# Editing a nanobody against a plasmid stabilization system protein

Target, a plasmid stabilization system protein: MVGSQEFRNKIRSMISQKYNLEFLGSNFDQIASFISESKAQKIYSWVQGVIEKKIQPITISSKKKYKDWRINELMAFRHPFNIDNVEYRIMFIKVKNSFYIEFHLGDHKYYDTVRKSLDLKKGSY

Starting nanobody, numbered sequentially like the target: EVQLVESGGGVVQPGGSLRLSCVASRITDSSFFMAWYRQTPGNQRDWLATIRIKGLAFYADSVKGRFTVSRDNAKNTVYLQMNSLRPEDTALYYCRDLVYDYWGQGTLVTVSS

Backbone model:
């Protein structure tokens, strides 16, 4: 199993230091500590692929068109994985034309809470 | 172009409470992602809490249960309610607009008997 700090450090190392990266999730460290080394390597490869634009992330649209908001151009992707038959998701949020990035880790209930906070459509891939 | 101004800092005894305010001088879409940080001398600024435009908040473990972030969008103001204060909470407290990366000047909180 990877340590939660090792997991955070590895992901941080893949993202330019100019970005303010926040790791968010109500049980982030607990969930991260249960990730096997092989699952962690798949997550790192996925993050790297998104950063290097080798993966086309799903764009999540807002339910409302906000005049001054750019949230309809979020990079969002999920990497599902199971621990003891419980599915977890990664959610990567970047606002266009900013240096702010959020890396979320949680279950589907947590994912829905975060999605609603940004007025993002339900059922986006 | 946007100025963030913190206020509400001061001297308080352990176990006391303070409420900090952060007022934006102009309305921008940047108020969508706001955060509080604190800094002690010789150290990096530590993240404390983030709040979304609709009020969803996230907290560092060190302050969870004691601090509450809130906002009044009509006043362009974000608040940090600090309860059960400890001497180790003594720091310069900053608000930050996370999208445009603007910082306030900071407001000093001193917790001492």
């Amino acid at each position: 199993m990877v340590g939660s700090q090792e997991f955070r450090n590895k992901i941080r190392s893949m993202i330019s230091q100019k970005y303010n990266l926040e790791f968010l999730g109500s049980n982030f460290d607990q969930i991260a500590s249960f990730i096997s080394e092989s699952k962690a390597q798949k997550i790192y490869s996925w993050v790297q692929g998104v950063i290097e634009k080798k993966i086309q992330p799903i764009t999540i649209s807002s339910k409302k068109k906000y005049k001054d908001w750019r949230i309809n151009e979020l990079m969002a992707f999920r990497h599902p994985f199971n621990i003891d038959n419980v599915e977890y998701r990664i959610m990567f949020i970047k606002v266009k034309n900013s240096f702010y990035i959020e890396f979320h880790l949680g279950d589907h209930k947590y994912y829905d809470t975060v999605r609603k906070s940004l007025d993002l459509k339900k059922g986006s891939y | 172009e946007v100025q963030l101004v913190e206020s509400g800092g001061g001297v308080v005894q352990p176990g006391g409470s303070l409420r900090l305010s952060c007022v934006a001088s102009r309305i921008t879409d940047s108020s969508f992602f706001m955060a509080w940080y604190r800094q002690t001398p010789g150290n990096q600024r530590d993240w404390l809490a983030t709040i979304r435009i609709k009020g969803l908040a996230f907290y560092a473990d060190s302050v969870k249960g004691r601090f509450t972030v809130s906002r009044d969008n009509a006043k362009n103001t974000v608040y940090l309610q600090m309860n059960s204060l400890r001497p180790e909470d003594t720091a310069l407290y900053y608000c930050r607009d996370l999208v445009y990366d603007y910082w306030g000047q900071g407001t000093l909180v001193t917790v001492s008997s």

Every structure and binding outcome here came from computation, and none was measured in an experiment.

## Y100->E

The binder's Y100, in CDR3, rested against the target's R70. In this binder, Y100->E was predicted to leave binding about the same. The glutamate only grazed R70, so the opposite charges yielded no salt bridge. The starting design remained the parent sequence, the best so far and the basis for further edits.

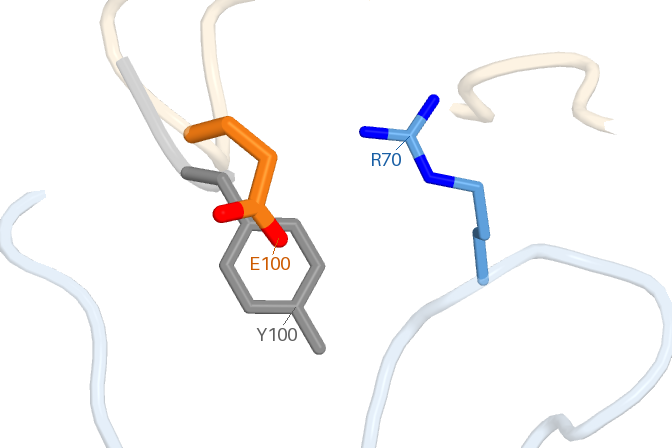
Y100->E beside target R70, with the old side chain gray, the new one orange and target residues blue. Dashes in these pictures mark polar contacts in a single prediction; the text follows the consensus of the predictions, so the two can differ.

## D29->E and T50->I

The binder's D29 (CDR1) lay against target W69, and its T50 (CDR2) brushed target Y100. For predicted binding, the pair was inconsequential. The longer E29 reached target D68, W69 and R70, forming a salt bridge with R70, while I50 met target E22 and L24. These added contacts brought no clear gain, and neither edit was kept.

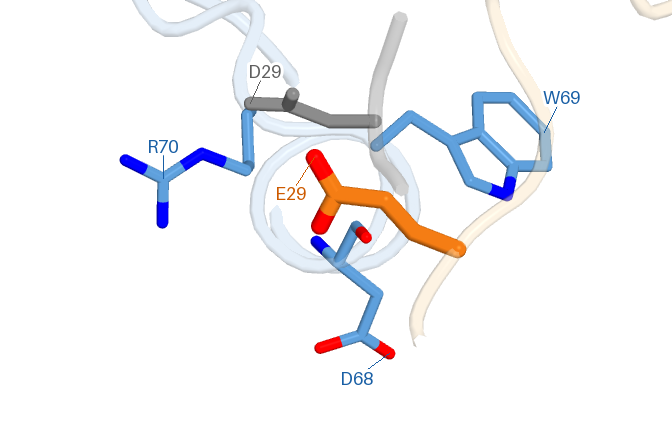
D29->E near target D68, W69 and R70, with the old binder laid onto the new pose.

## R52->K and F58->L

In CDR2, R52 formed a salt bridge with target E102, hydrogen-bonded to S117 and touched L118. Binder F58 sat against target L24, H104, Y110 and V114. Together, the edits appeared to impair predicted binding severely, leaving no reliable bound structure. Lysine keeps the charge but has less reach than arginine, and leucine lacks a flat ring. Either loss could have mattered, and both edits were dropped.

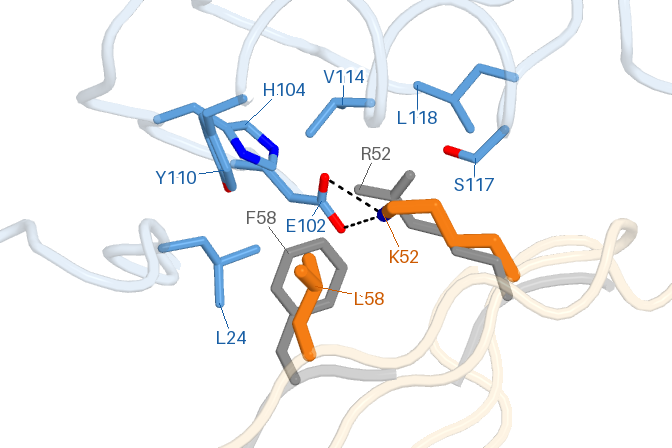
R52->K and F58->L with target L24, E102, H104, Y110, V114, S117 and L118.

## K54->G and R96->Q

The binder's K54 (CDR2) made a salt bridge with target D119, while its R96 (CDR3) barely reached target N20. In this binder, the pair reduced predicted binding and was discarded. Q96 still only skimmed N20, but G54 had no lasting contact. The lost charge pair was a plausible cause, though the edits were not tested separately.

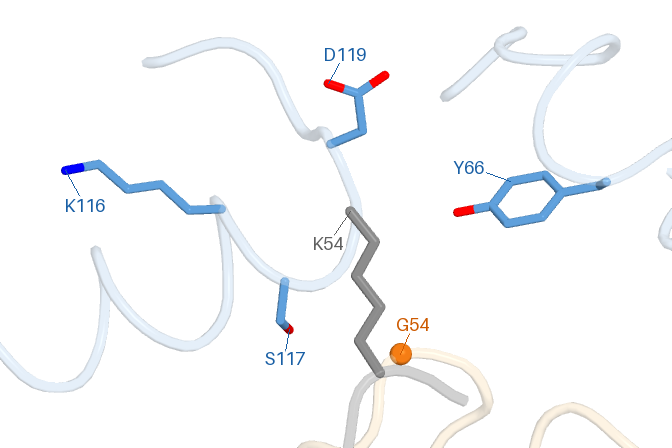
K54->G near target Y66, K116, S117 and D119.

## F32->Y and F33->K

In CDR1, F32 touched target W69, I71 and L118, and F33 covered target V95, Y100, E102 and L118. For modelled binding, these edits were harmful, and the parent sequence stood.

The binder shifted. Y32 moved onto much of the patch F33 had covered and hydrogen-bonded to target E102, while K33 formed salt bridges with target E22 and E102. Meanwhile, binder Y37 lost its hydrogen bond to E22, and binder W47 and F58 left target L24. The new polar contacts probably did not repay that disruption.

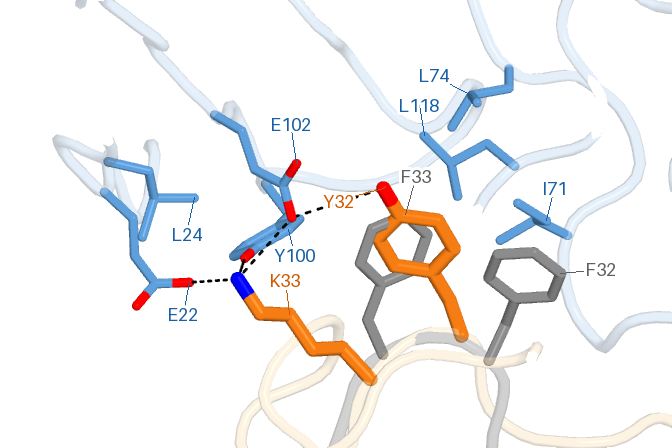
F32->Y and F33->K with target E22, L24, I71, L74, Y100, E102 and L118.

## I53->R

The binder's I53, in CDR2, leaned on target W69. I53->R appeared to improve predicted binding, and this mutant became the parent sequence. The arginine made no consistent target contact, so its contacts did not explain the gain.

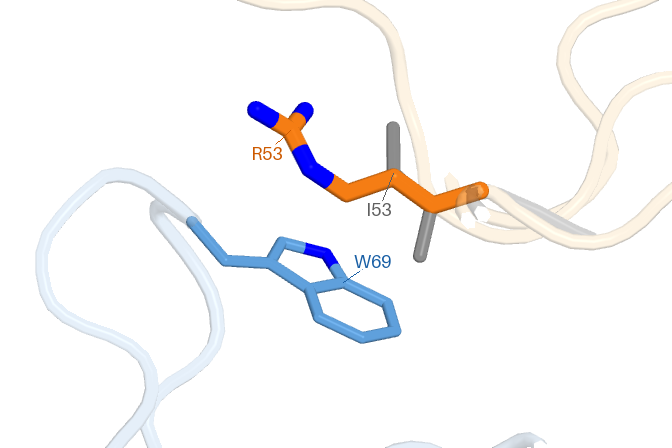
I53->R near target W69.

## D29->E and F58->S

Binder D29 now sat near the like-charged target D68, and F58 still lay against target L24, H104, Y110 and V114. In this binder, the pair sharply reduced predicted binding and was rejected. No convincing complex emerged. Since D29->E had been tolerated in an earlier pairing, the likelier cause was replacing a large ring with a small, polar serine.

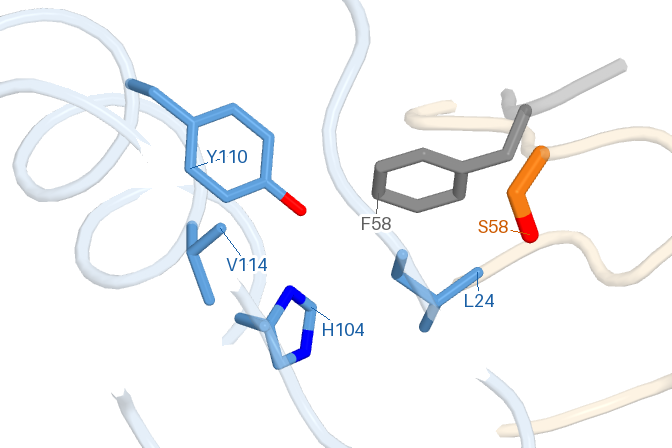
F58->S with target L24, H104, Y110 and V114.

## R96->L and Y102->H

In CDR3, R96 grazed target N20, and Y102 had no regular target contact. For predicted binding, the pair was harmful and was not retained. Neither new residue engaged the target, although binder W47 gained contact with target E22. The contacts offered no clear explanation.

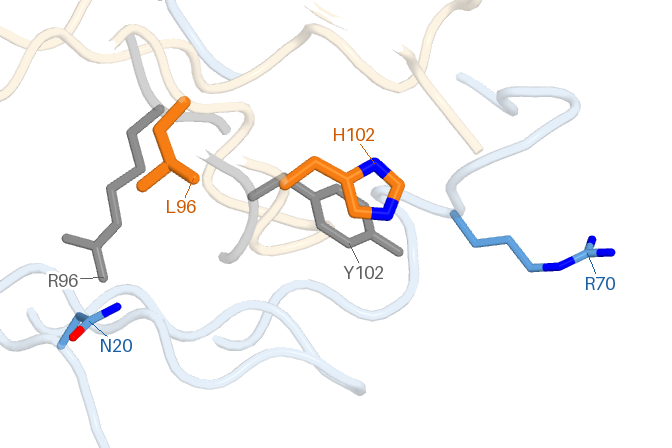
R96->L and Y102->H near target N20 and R70.

## D29->F and F32->Y

Binder D29 was still near target D68, while F32 had no stable contact in this parent sequence. The edits appeared to have little effect on predicted binding and were not kept. F29 removed the like-charge pairing without making a contact of its own, and Y32 settled against target W69. In the framework, Y37 gained a hydrogen bond to target N20 and W47 touched E22, to no net benefit.

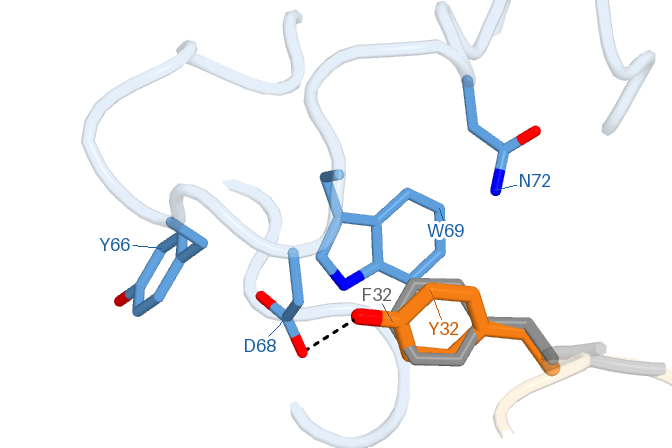
F32->Y near target Y66, D68, W69 and N72.

## F58->Y and Y100->I

Binder F58 contacted target L24, H104, Y110 and V114, and binder Y100 contacted target R70. In this binder, the two edits reduced computed binding, so the parent sequence stayed. Y58 kept its other partners but lost V114, and I100 lost R70. New contacts from binder S30, F32 and R53 did not compensate. Either edit could have been responsible, but the complex held together, suggesting that an aromatic ring at 58 preserved the fit.

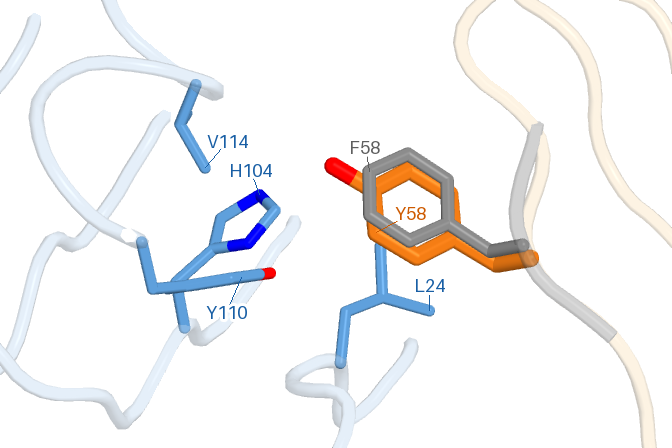
F58->Y with target L24, H104, Y110 and V114.

## F58->K and Y100->M

The same binder residues were edited, F58 at the target's L24 patch and Y100 beside target R70. For predicted binding, this pair was very harmful and was abandoned. The mutant had no dependable binding pose. Binder position 100 had tolerated glutamate, so suspicion fell on K58, which would put a flexible, charged chain on a largely nonpolar surface.

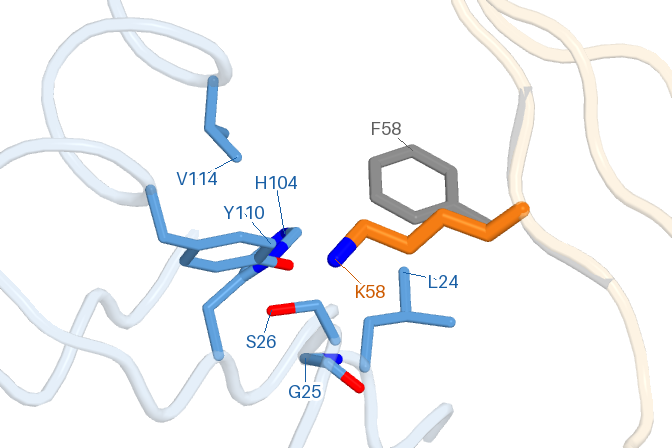
F58->K, laid onto the earlier design's pose, with target L24, H104, Y110 and V114.

## D29->F and F32->M

Binder D29 lay near target D68, and F32 lacked a steady partner. These edits appeared to improve predicted binding, and both joined I53->R in the parent sequence. F29 again made no lasting contact, but M32 packed against target L118. The earlier D29->F and F32->Y mutant differed only at 32, so methionine outperformed tyrosine there, perhaps because its flexible, nonpolar chain fitted against the leucine. Whether F29 contributed was unresolved.

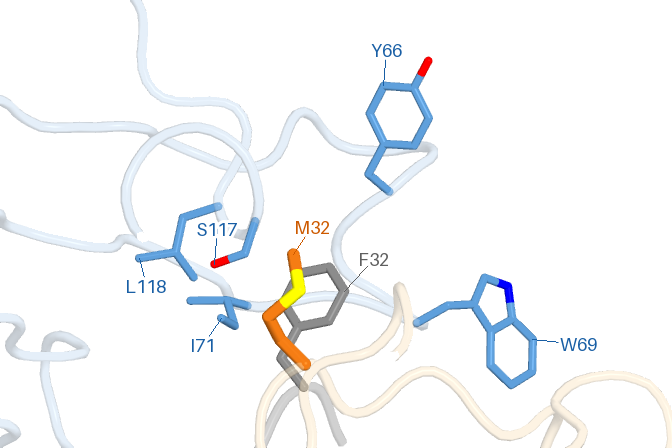
F32->M near target Y66, W69, I71, S117 and L118.

## F33->W and F58->I

Binder F33 lay on target L74, V95, Y100, E102 and L118, and F58 on its usual patch around target L24. In this binder, the pair greatly reduced predicted binding and was dropped. No trustworthy complex was found. Tryptophan may have been too bulky, or branched isoleucine a poor substitute for a flat ring.

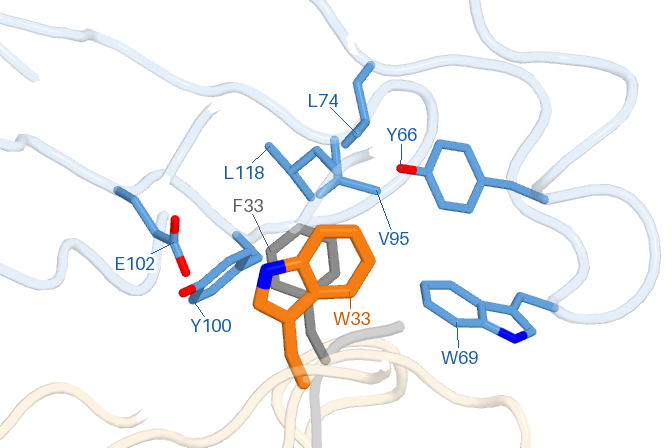
F33->W with target L74, V95, Y100, E102 and L118.

## S30->F and F33->H

In CDR1, S30 lightly touched target D68 and W69, while F33 occupied the patch around target V95. For predicted binding, these edits were very harmful, and neither was kept. The binder had no well-defined placement. Histidine is smaller and more polar than phenylalanine and may have suited that mostly hydrophobic patch poorly, though F30 could also have contributed.

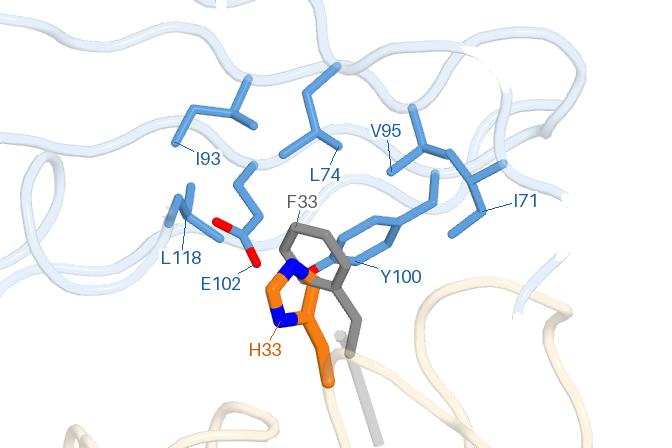
F33->H with target I71, L74, I93, V95, Y100, E102 and L118.

## S30->M and F58->I

Binder S30 skimmed target D68 and W69, and F58 met target L24, H104, Y110 and V114. The pair appeared to impair predicted binding severely, giving no reliable structure, and was discarded. F58->I had now fared this way with different partner edits, suggesting that hydrophobicity alone was insufficient at 58.

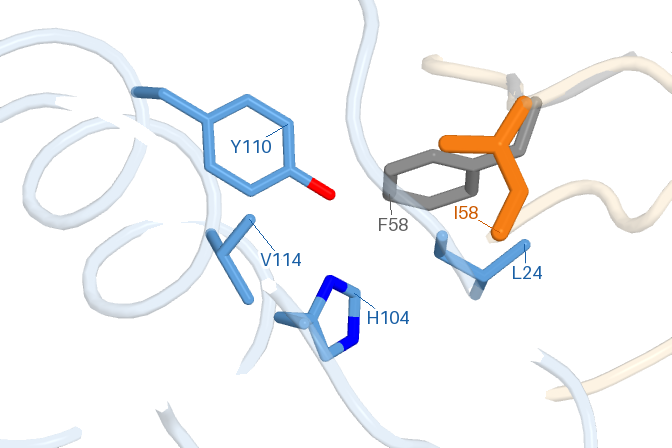
F58->I, laid onto the earlier design's pose, with target L24, H104, Y110 and V114.

## R52->L and L98->V

Binder R52 held its salt bridge to target E102 and its contacts with S117 and L118, while L98 (CDR3) rested on target Y100. In this binder, the edits sharply reduced predicted binding and were rejected. No credible pose remained. Leucine could offer E102 no polar partner, and the shorter valine may have fallen short of target Y100.

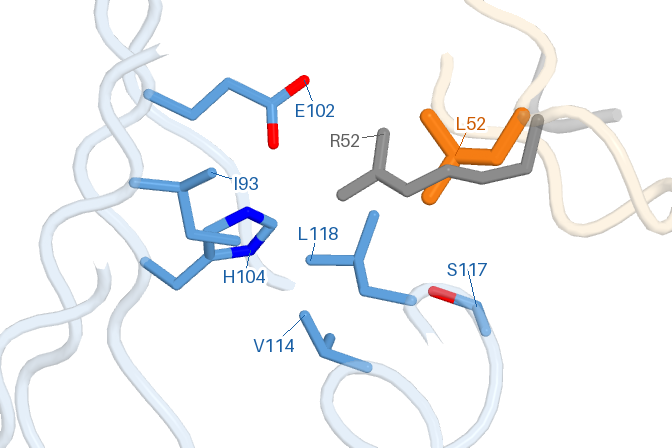
R52->L, laid onto the earlier design's pose, with target E102, H104, S117 and L118.

## R52->Y and V99->A

Binder R52 engaged target E102, S117 and L118, and V99 (CDR3) touched target I71 and V95. For predicted binding, the pair was beneficial, and both edits entered the parent sequence.

Y52 hydrogen-bonded to target E102 and H104 and packed against E102 and L118, so a positive charge was evidently unnecessary here. A99 kept V95 and made a backbone hydrogen bond to target S98. Binder Y100 gained a hydrogen bond to the backbone of target I71, while F58 lost V114. The smaller alanine may have let CDR3 settle closer, but neither edit could be credited alone.

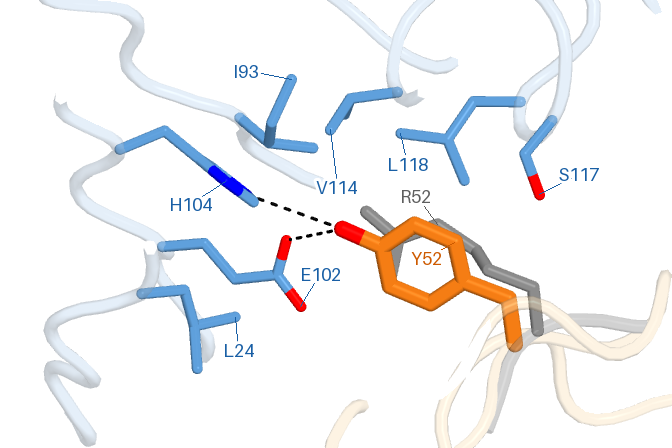
R52->Y with target E102, H104, S117 and L118.

## S30->F

Binder S30 now hydrogen-bonded to the backbone of target D68. S30->F appeared to have little effect on predicted binding and was not carried forward. F30 gave up that bond and only brushed target W69. This tolerance, although seen in a later parent sequence, pointed to F33->H as the more damaging half of that earlier pair.

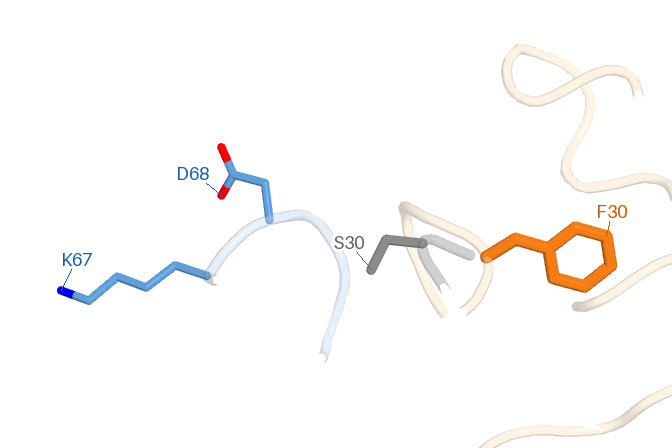
S30->F near target K67 and D68.

## Y52->I and L98->K

Binder Y52 bonded to target E102 and H104 and touched L118, while L98 lay on target Y100. In this binder, the pair greatly reduced predicted binding, and the parent sequence was retained. I52 kept only L118. K98 still touched target Y100 and formed a salt bridge with E22, but the binder shifted: its Y37 lost target E22, W47 lost L24, and F58 lost H104. The missing hydrogen bonds at 52, competition for E22, or both may have been responsible.

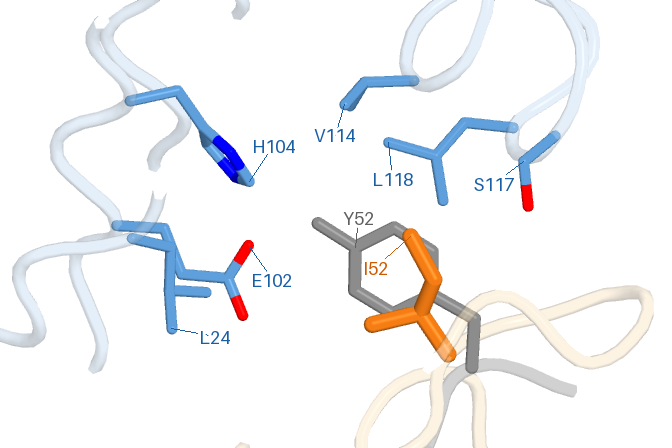
Y52->I with target L24, E102, H104 and L118.

## What this target wants from a binder

The best design carried D29->F, F32->M, R52->Y, I53->R and V99->A. It had a confidently modelled interface and far better predicted binding than the start.

Its sequence: EVQLVESGGGVVQPGGSLRLSCVASRITFSSMFMAWYRQTPGNQRDWLATIYRKGLAFYADSVKGRFTVSRDNAKNTVYLQMNSLRPEDTALYYCRDLAYDYWGQGTLVTVSS

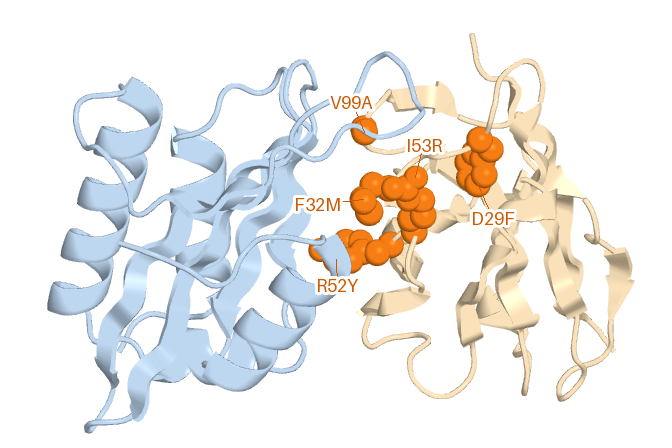
The final complex, with the target pale blue, the binder pale orange and side chains differing from the start as orange spheres.

Most edits came in pairs, so preferences at single positions were largely inferred. The predictions favored phenylalanine at binder 33, against target L74, V95, Y100, E102 and L118, and at binder 58, against target L24, H104 and Y110. Between those patches, they favored a long side chain at binder 52 that could hydrogen-bond to target E102 and pack on L118. Tyrosine served in the best design, while mutants with lysine, leucine or isoleucine fared far worse.

Around this core, the predictions favored the binder's M32 against target L118, R53 (which ended up against target Y66), K54 paired with target D119, L98 on target Y100, and a small A99 alongside Y52. Binder positions 29 and 30 seemed more forgiving.

The predictions argued against non-aromatic residues at binder 58 and against lysine, histidine or tryptophan at 33. They also disfavored mutants that gained salt bridges to target E22 while pulling the framework's Y37 and W47 away from target E22 and L24.